# Designing a minibinder for a DUF3990 domain-containing protein

Target sequence: MNVLAFHGTGLSNYENIVKTKSFSFKRRDDHWLGNGVYFFVDDFERAKRWAEGNRPDKNTAPVVIETKFEFKQGELLDLDKSDGLKKLNDFARNFKTELQRKRVLINNTDEHKFHCKLLDAFVYRNKKYKAVCRTMNSSGNPVIGASGFVPLAKQLNIVEANIINICGLKLHSV

Starting binder: SRLKLTFLYSVLVRNKKSGNRYDVRVYRFGEDDDDEDVAQRMLAIINLDSPNHDVDLIFTDDKDEIEDIIDELR

Co-folded model of the target and the binder:
Amino acid sequence: MNVLAFHGTGLSNYENIVKTKSFSFKRRDDHWLGNGVYFFVDDFERAKRWAEGNRPDKNTAPVVIETKFEFKQGELLDLDKSDGLKKLNDFARNFKTELQRKRVLINNTDEHKFHCKLLDAFVYRNKKYKAVCRTMNSSGNPVIGASGFVPLAKQLNIVEANIINICGLKLHSV
Amino acid sequence: SRLKLTFLYSVLVRNKKSGNRYDVRVYRFGEDDDDEDVAQRMLAIINLDSPNHDVDLIFTDDKDEIEDIIDELR
Repeated sequence: MNVLAFHGTGLSNYENIVKTKSFSFKRRDDHWLGNGVYFFVDDFERAKRWAEGNRPDKNTAPVVIETKFEFKQGELLDLDKSDGLKKLNDFARNFKTELQRKRVLINNTDEHKFHCKLLDAFVYRNKKYKAVCRTMNSSGNPVIGASGFVPLAKQLNIVEANIINICGLKLHSV
Repeated sequence: SRLKLTFLYSVLVRNKKSGNRYDVRVYRFGEDDDDEDVAQRMLAIINLDSPNHDVDLIFTDDKDEIEDIIDELR
């Protein structure tokens, strides 16, 4: 399966990625699809808007990094598919039971934090997966055009950063 | 397969900058508790001084990383 992916960031961050040959990310406890490197699938404009508004290195120009991924069968957890979601749900049931038995009490008032923990646990136990993807609603204040359709964004989390071909990255100025 | 958590040990850590106390619980994170070679670990980091005892989970098979995580909390 071939996936065209776009990452919005700033120019200095891109230059550091090339210099270090590493896509670094800061570990957080609230990434919806777990910890890793996030891309938008097939959506240059969404990555551009992310770079413009949210890039970590705001003192340099916004840029979009283009790359391609090729996933073998069973390397991509696609949560838009019924079988992918079923695998995660089956694991989640067992994981929640074990957390409860061990009195590890997760506060459910922040769905991002639970989903992050769940996905981190799942990919850690299932090392064959290199990435997780899901179509997400846009941020809390989406720009809804004249059609009335709410914007969606397919996101891809690369959980194994070493599969990112640094030499093959294509930079786009915005 | 059935996931099973096995408690191994815990460490109480106080962060000198914030004053927060953390209960760091280390579990074997596997499906077969009889497998002594399972290196997979789950750390449950519980902030005892947060209102809801906020919990973070970290997964690793590297015990040096466990010590680094504990040291960063100090």

All structures here are computed, and every change in binding is a prediction that no measurement has confirmed.

## 1. Position 58

What does Ile58Arg do in the binder's fourth strand?

Result: Computed binding is essentially unchanged, and the starting binder remains the working design. Like isoleucine, the arginine packs against target Arg27, but it brings two positive charges together. Its long carbon chain may preserve enough packing to make this tolerable.

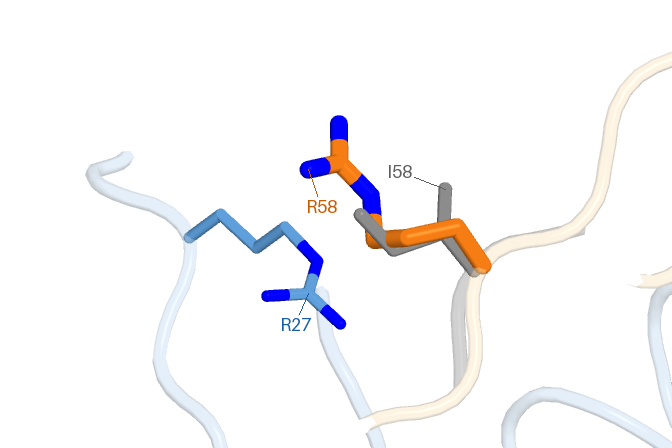
Ile58Arg beside target Arg27, with the old side chain gray, the new one orange and target residues blue. Only one of the repeated predictions is pictured each time, with dashes for its possible hydrogen bonds; the discussion ignores those that don't recur across predictions.

## 2. Positions 3, 30 and 44

How do Leu3Met, Gly30Ala and Ala44Pro fare together?

Result: The calculation strongly disfavors them, and they are dropped. In the working design, Leu3 packs against target Phe91, Phe95 and Arg125, Gly30 grazes Arg125, and Ala44 rests on target Val104. The new design cannot be placed reliably on the target. Proline lacks a backbone NH and could disrupt the third strand, but no substitution can be singled out.

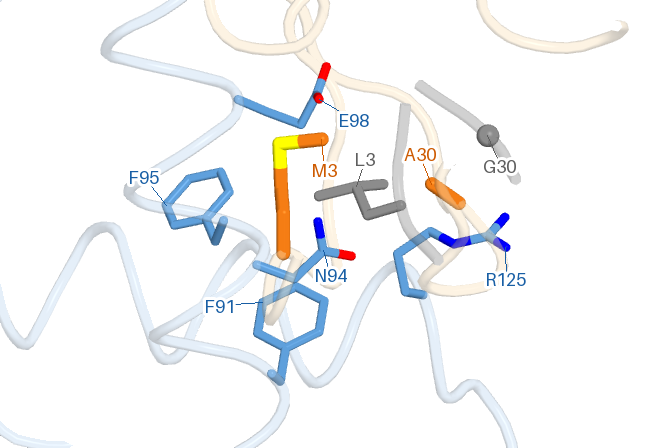
Leu3Met and Gly30Ala, overlaid on the earlier pose, near target Phe91, Phe95 and Arg125.

## 3. Positions 31, 38 and 58

What happens when Glu31Phe, Val38Thr and Ile58Arg are combined?

Result: This design is predicted to bind more tightly and becomes the working design, with all three substitutions. On the second strand, Glu31 gives up its salt bridge to target Arg125 for a ring that packs against both Arg125 and Phe91. Binder Leu3 shifts from those residues toward target Glu98, and binder Ser1 gains a hydrogen bond to Arg125.

Loop position 38 makes no lasting target contact with either side chain, and Arg58 again lies against target Arg27. Phe31 is the likeliest contributor, though this design alone cannot establish that.

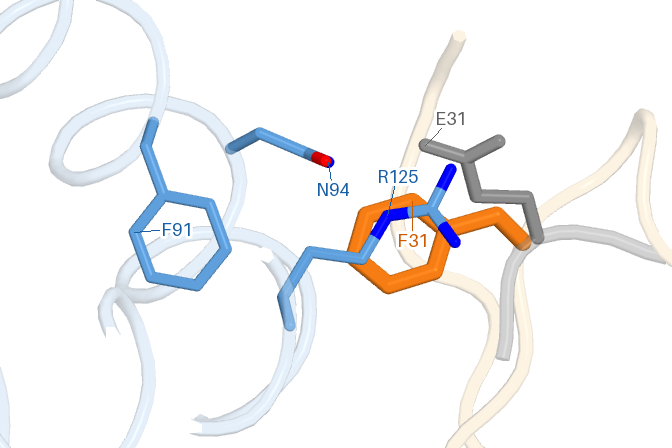
Glu31Phe with target Phe91, Asn94 and Arg125.

## 4. Position 31

What does Phe31Glu do when Thr38 and Arg58 stay in place?

Result: Computed binding goes down, so Phe31 stays. The glutamate only brushes target Arg125, without restoring the salt bridge. Binder Leu3 returns to target Phe91 and Arg125, and Ser1 loses its hydrogen bond. This reversal isolates a benefit from Phe31, probably because a broad ring covers both an aromatic neighbor and the flat face of an arginine.

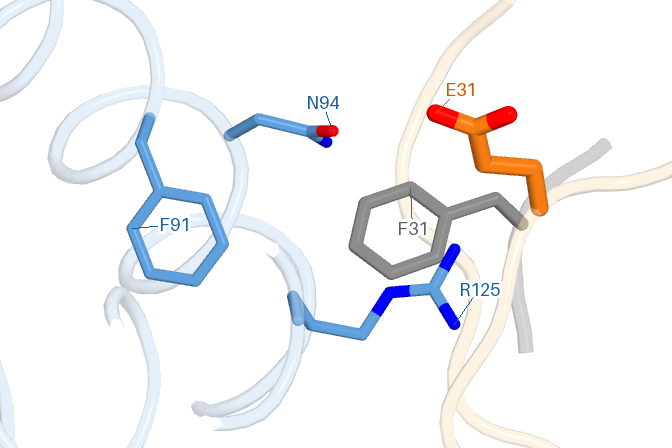
Phe31Glu with target Phe91, Asn94 and Arg125.

## 5. Position 29

How does Phe29Leu affect the second strand's fit?

Result: The substitution is predicted to diminish binding sharply and is set aside. Phe29 packs against target Tyr124 and Arg125, whereas leucine keeps only Tyr124. Binder Phe31 also loses target Phe91, and binder Tyr27 loses target Val104. Although other contacts form, the smaller side chain seems less able to seat this strand against the target's helices.

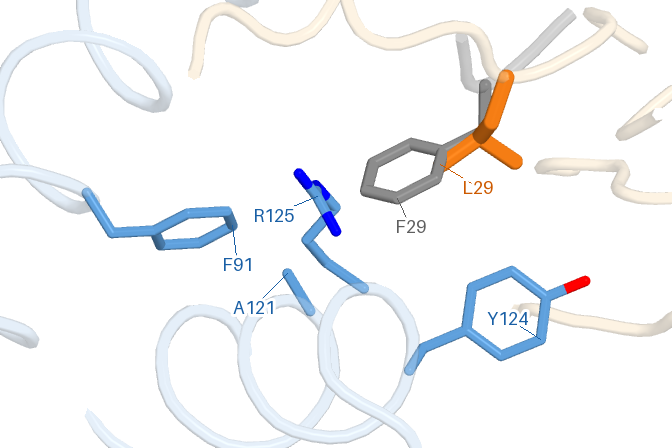
Phe29Leu near target Phe91, Ala121, Tyr124 and Arg125.

## 6. Position 5

What follows from Leu5Val in the first strand?

Result: This design underperforms in silico, and Leu5 is retained. Valine preserves the packing and backbone hydrogen bonds with target Glu98 and Lys102. The changes lie nearby, among them the loss of binder Tyr27's contact with Lys102 and Leu3's with Glu98. A shorter side chain that branches next to the backbone may subtly alter how the strand sits.

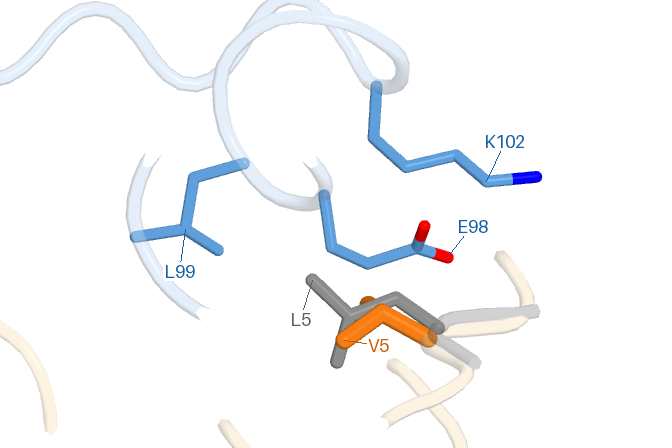
Leu5Val beside target Glu98, Leu99 and Lys102.

## 7. Position 5

And what about Leu5Tyr?

Result: Computed binding falls steeply, and the working design stands. Leucine lies along target Glu98 and Lys102, but the tyrosine design yields no dependable binding pose. Its ring may be too bulky for the space against this helix. Taken with the valine design, this suggests a close match to leucine's size and shape.

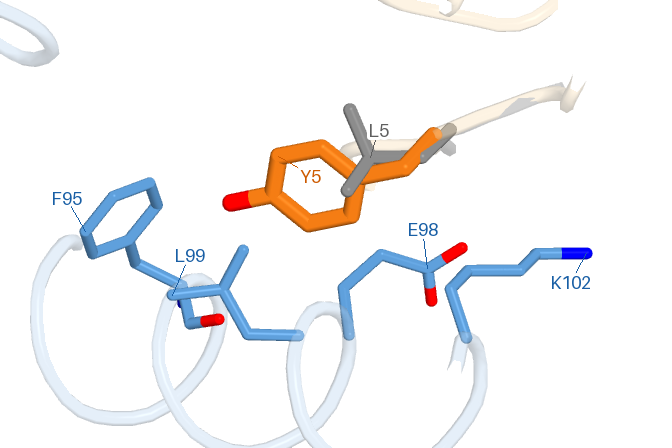
Leu5Tyr, overlaid on the earlier pose, near target Phe95, Glu98, Leu99 and Lys102.

## 8. Positions 3, 25 and 52

What is the joint effect of Leu3Arg, Arg25Lys and Asn52Gln?

Result: The design is predicted to bind much more weakly and is discarded. Before the change, Leu3 packs against target Phe95 and Glu98, Arg25 hydrogen-bonds to the backbone of target Arg103, and Asn52 lightly touches target Asn107. Afterward, the binder's placement is uncertain. Putting a charge against Phe95 could be costly, as could shortening the reach of residue 25, but their effects cannot be separated.

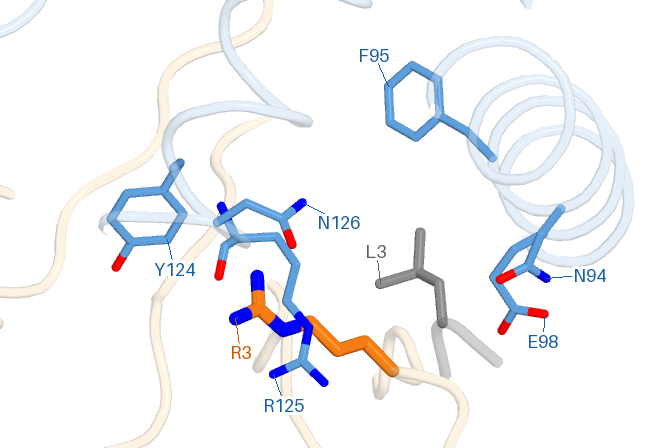
Leu3Arg, overlaid on the earlier pose, near target Asn94, Phe95, Glu98 and Arg125.

## 9. Position 3

How does Leu3Ile, a swap between isomers, compare?

Result: The calculation disfavors it, so leucine remains. Isoleucine keeps the backbone hydrogen bond to target Asn94 and the packing on Phe95 and Glu98, and adds packing on Phe91 and Asn94. However, binder Phe31 loses Phe91, and Ser1 loses target Arg125. The isoleucine may gain its contacts at its neighbors' expense.

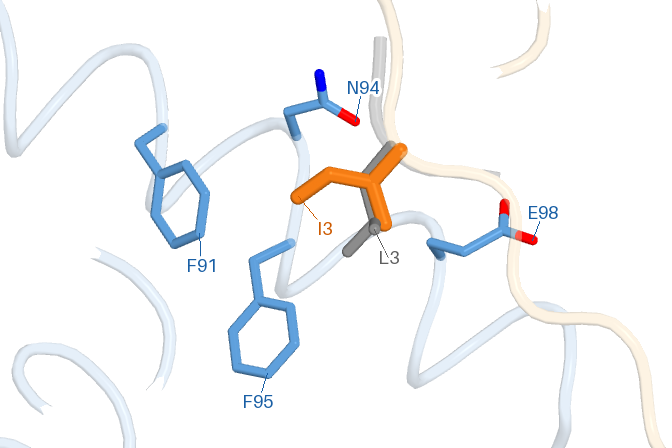
Leu3Ile among target Phe91, Asn94, Phe95 and Glu98.

## 10. Position 1

What does Ser1Ala do at the binder's N terminus?

Result: It is predicted to diminish binding and is not kept. Ser1 hydrogen-bonds to target Arg125, while alanine makes no persistent target contact. Since the substitution removes only a hydroxyl group, that polar interaction probably matters even at the end of the chain.

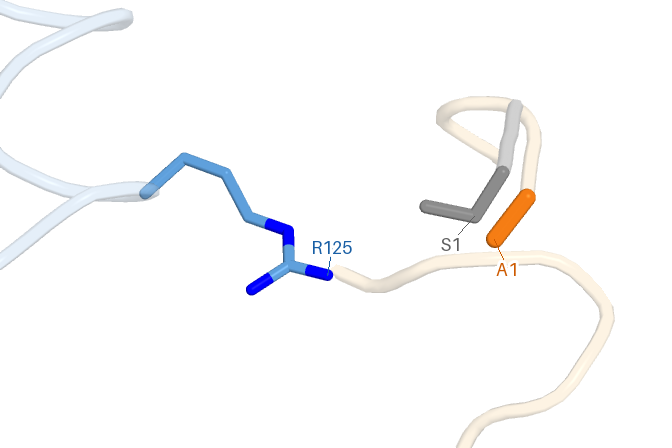
Ser1Ala near target Arg125.

## 11. Position 59

What is the effect of Phe59Met in the fourth strand?

Result: The design underperforms badly in silico, leaving Phe59 in place. Both side chains pack against target Asp120, Ala121 and Tyr124, so the contacts do not explain the drop. A rigid, flat ring may fit this helical surface better than a flexible chain.

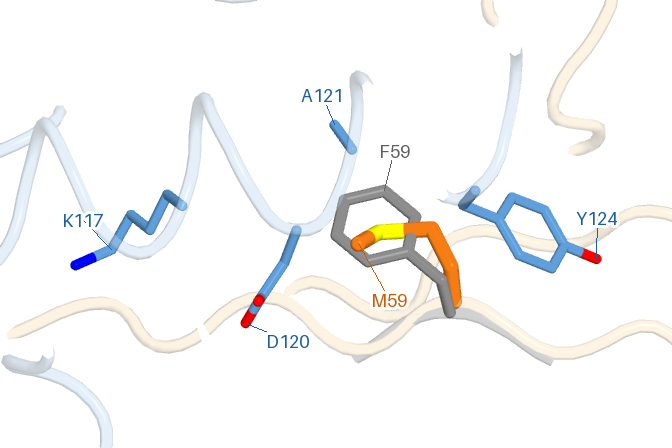
Phe59Met with target Lys117, Asp120, Ala121 and Tyr124.

## 12. Position 40

How does the loop substitution Gln40Asp fare?

Result: It is predicted to boost binding, and Asp40 joins the working design. Glutamine packs against target Tyr124, and aspartate keeps that packing while adding a hydrogen bond to the same residue. The short carboxylate side chain is a good acceptor, and its charge may also suit a surface that carries target Arg125 and Lys127.

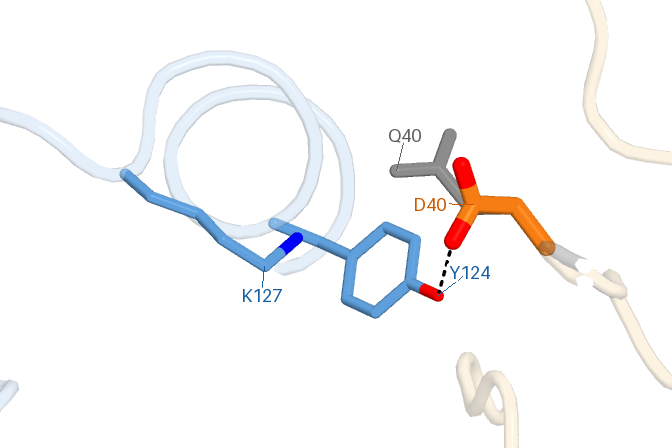
Gln40Asp near target Tyr124 and Lys127.

## 13. Positions 41, 54 and 59

What comes of combining Arg41Phe, Asp54Glu and Phe59Tyr?

Result: Computed binding drops markedly, and none is carried forward. Position 41 only skims target Tyr124, before and after. Asp54 has no stable target contact, whereas the longer glutamate forms a salt bridge with target Lys113 but approaches the like charge of target Asp29. Tyr59 keeps the phenylalanine's packing and adds a hydrogen bond to the backbone of target Lys117.

Elsewhere, binder Ser1 loses target Arg125 and binder Phe31 loses target Phe91. These losses and the charge repulsion may outweigh the new bonds, but the responsible substitution is unknown.

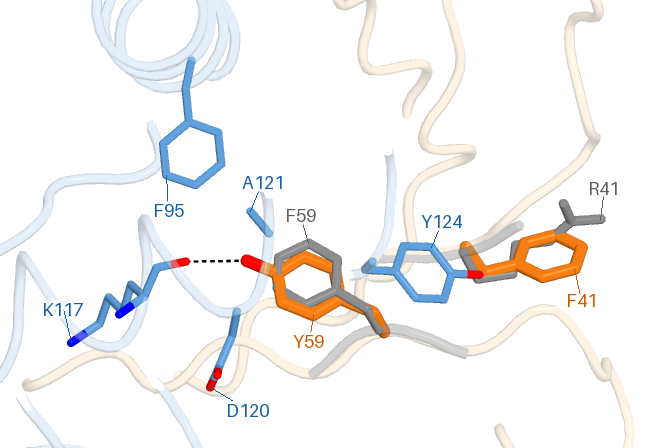
Phe59Tyr and Arg41Phe near target Lys117, Asp120, Ala121 and Tyr124.

## 14. Position 57

What does Leu57Val change along the fourth strand?

Result: The calculation heavily disfavors it, and Leu57 stays. Valine retains the backbone hydrogen bond to target Arg27 and the packing on target Lys117. Yet binder Val55 loses target Ile106, and binder Arg25 loses its bond to the backbone of target Arg103. Leucine's extra reach may help hold the binder against this target loop.

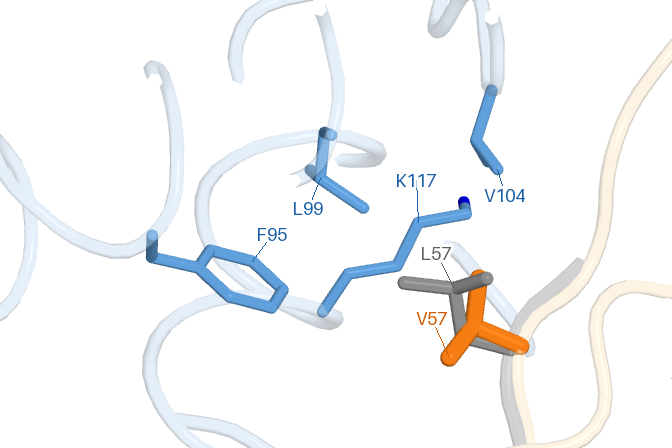
Leu57Val near target Phe95, Leu99, Val104 and Lys117.

## 15. Position 1

How does Ser1Met compare with the working design?

Result: This design is predicted to bind far more weakly and is not adopted. Methionine gives up the hydrogen bond to target Arg125 and only grazes target Asn94. Binder Asp40 also loses its hydrogen bond to target Tyr124, and binder Arg41 moves near the like charge of Arg125. As with alanine, a nonpolar side chain appears to be a poor replacement for the hydroxyl.

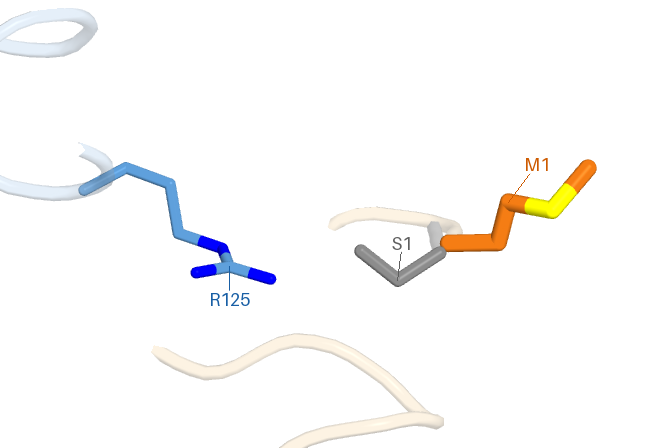
Ser1Met near target Arg125.

## The best design

Design 12 is the best overall. It carries Glu31Phe, Val38Thr, Gln40Asp and Ile58Arg, and is predicted to bind much more tightly than the starting binder, through a confidently modelled interface.

Final binder: SRLKLTFLYSVLVRNKKSGNRYDVRVYRFGFDDDDEDTADRMLAIINLDSPNHDVDLRFTDDKDEIEDIIDELR

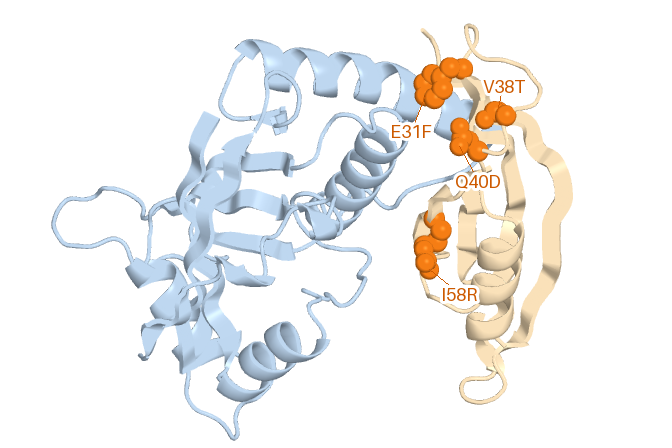
The final complex, with the target pale blue, the binder pale orange and the substituted side chains as orange spheres.

## What this target wants from a binder

The predictions favor a binder whose strands lay well-fitted hydrophobic side chains against the target's helices. Phenylalanine is preferred at binder position 31 against target Phe91 and Arg125, at 29 against Tyr124, and at 59 against Asp120, Ala121 and Tyr124. Leucine is preferred at binder position 3 against target Phe95 and Glu98, at 5 against Glu98 and Lys102, and at 57 against Lys117.

Around target Tyr124 and Arg125, the calculations also favor small polar partners, namely binder Ser1 and Asp40. Binder Asp33 and Asp34 form salt bridges to Arg125 in the final model, though neither was varied. Position 58 tolerates either isoleucine or arginine.

The predictions argue against valine at binder positions 5 and 57, isoleucine at 3 and tyrosine at 5. They also discourage nonpolar residues at position 1 and giving up the rings at 29, 31 or 59. Even a substitution that keeps its own contacts can lower computed binding, so check what happens to its neighbors.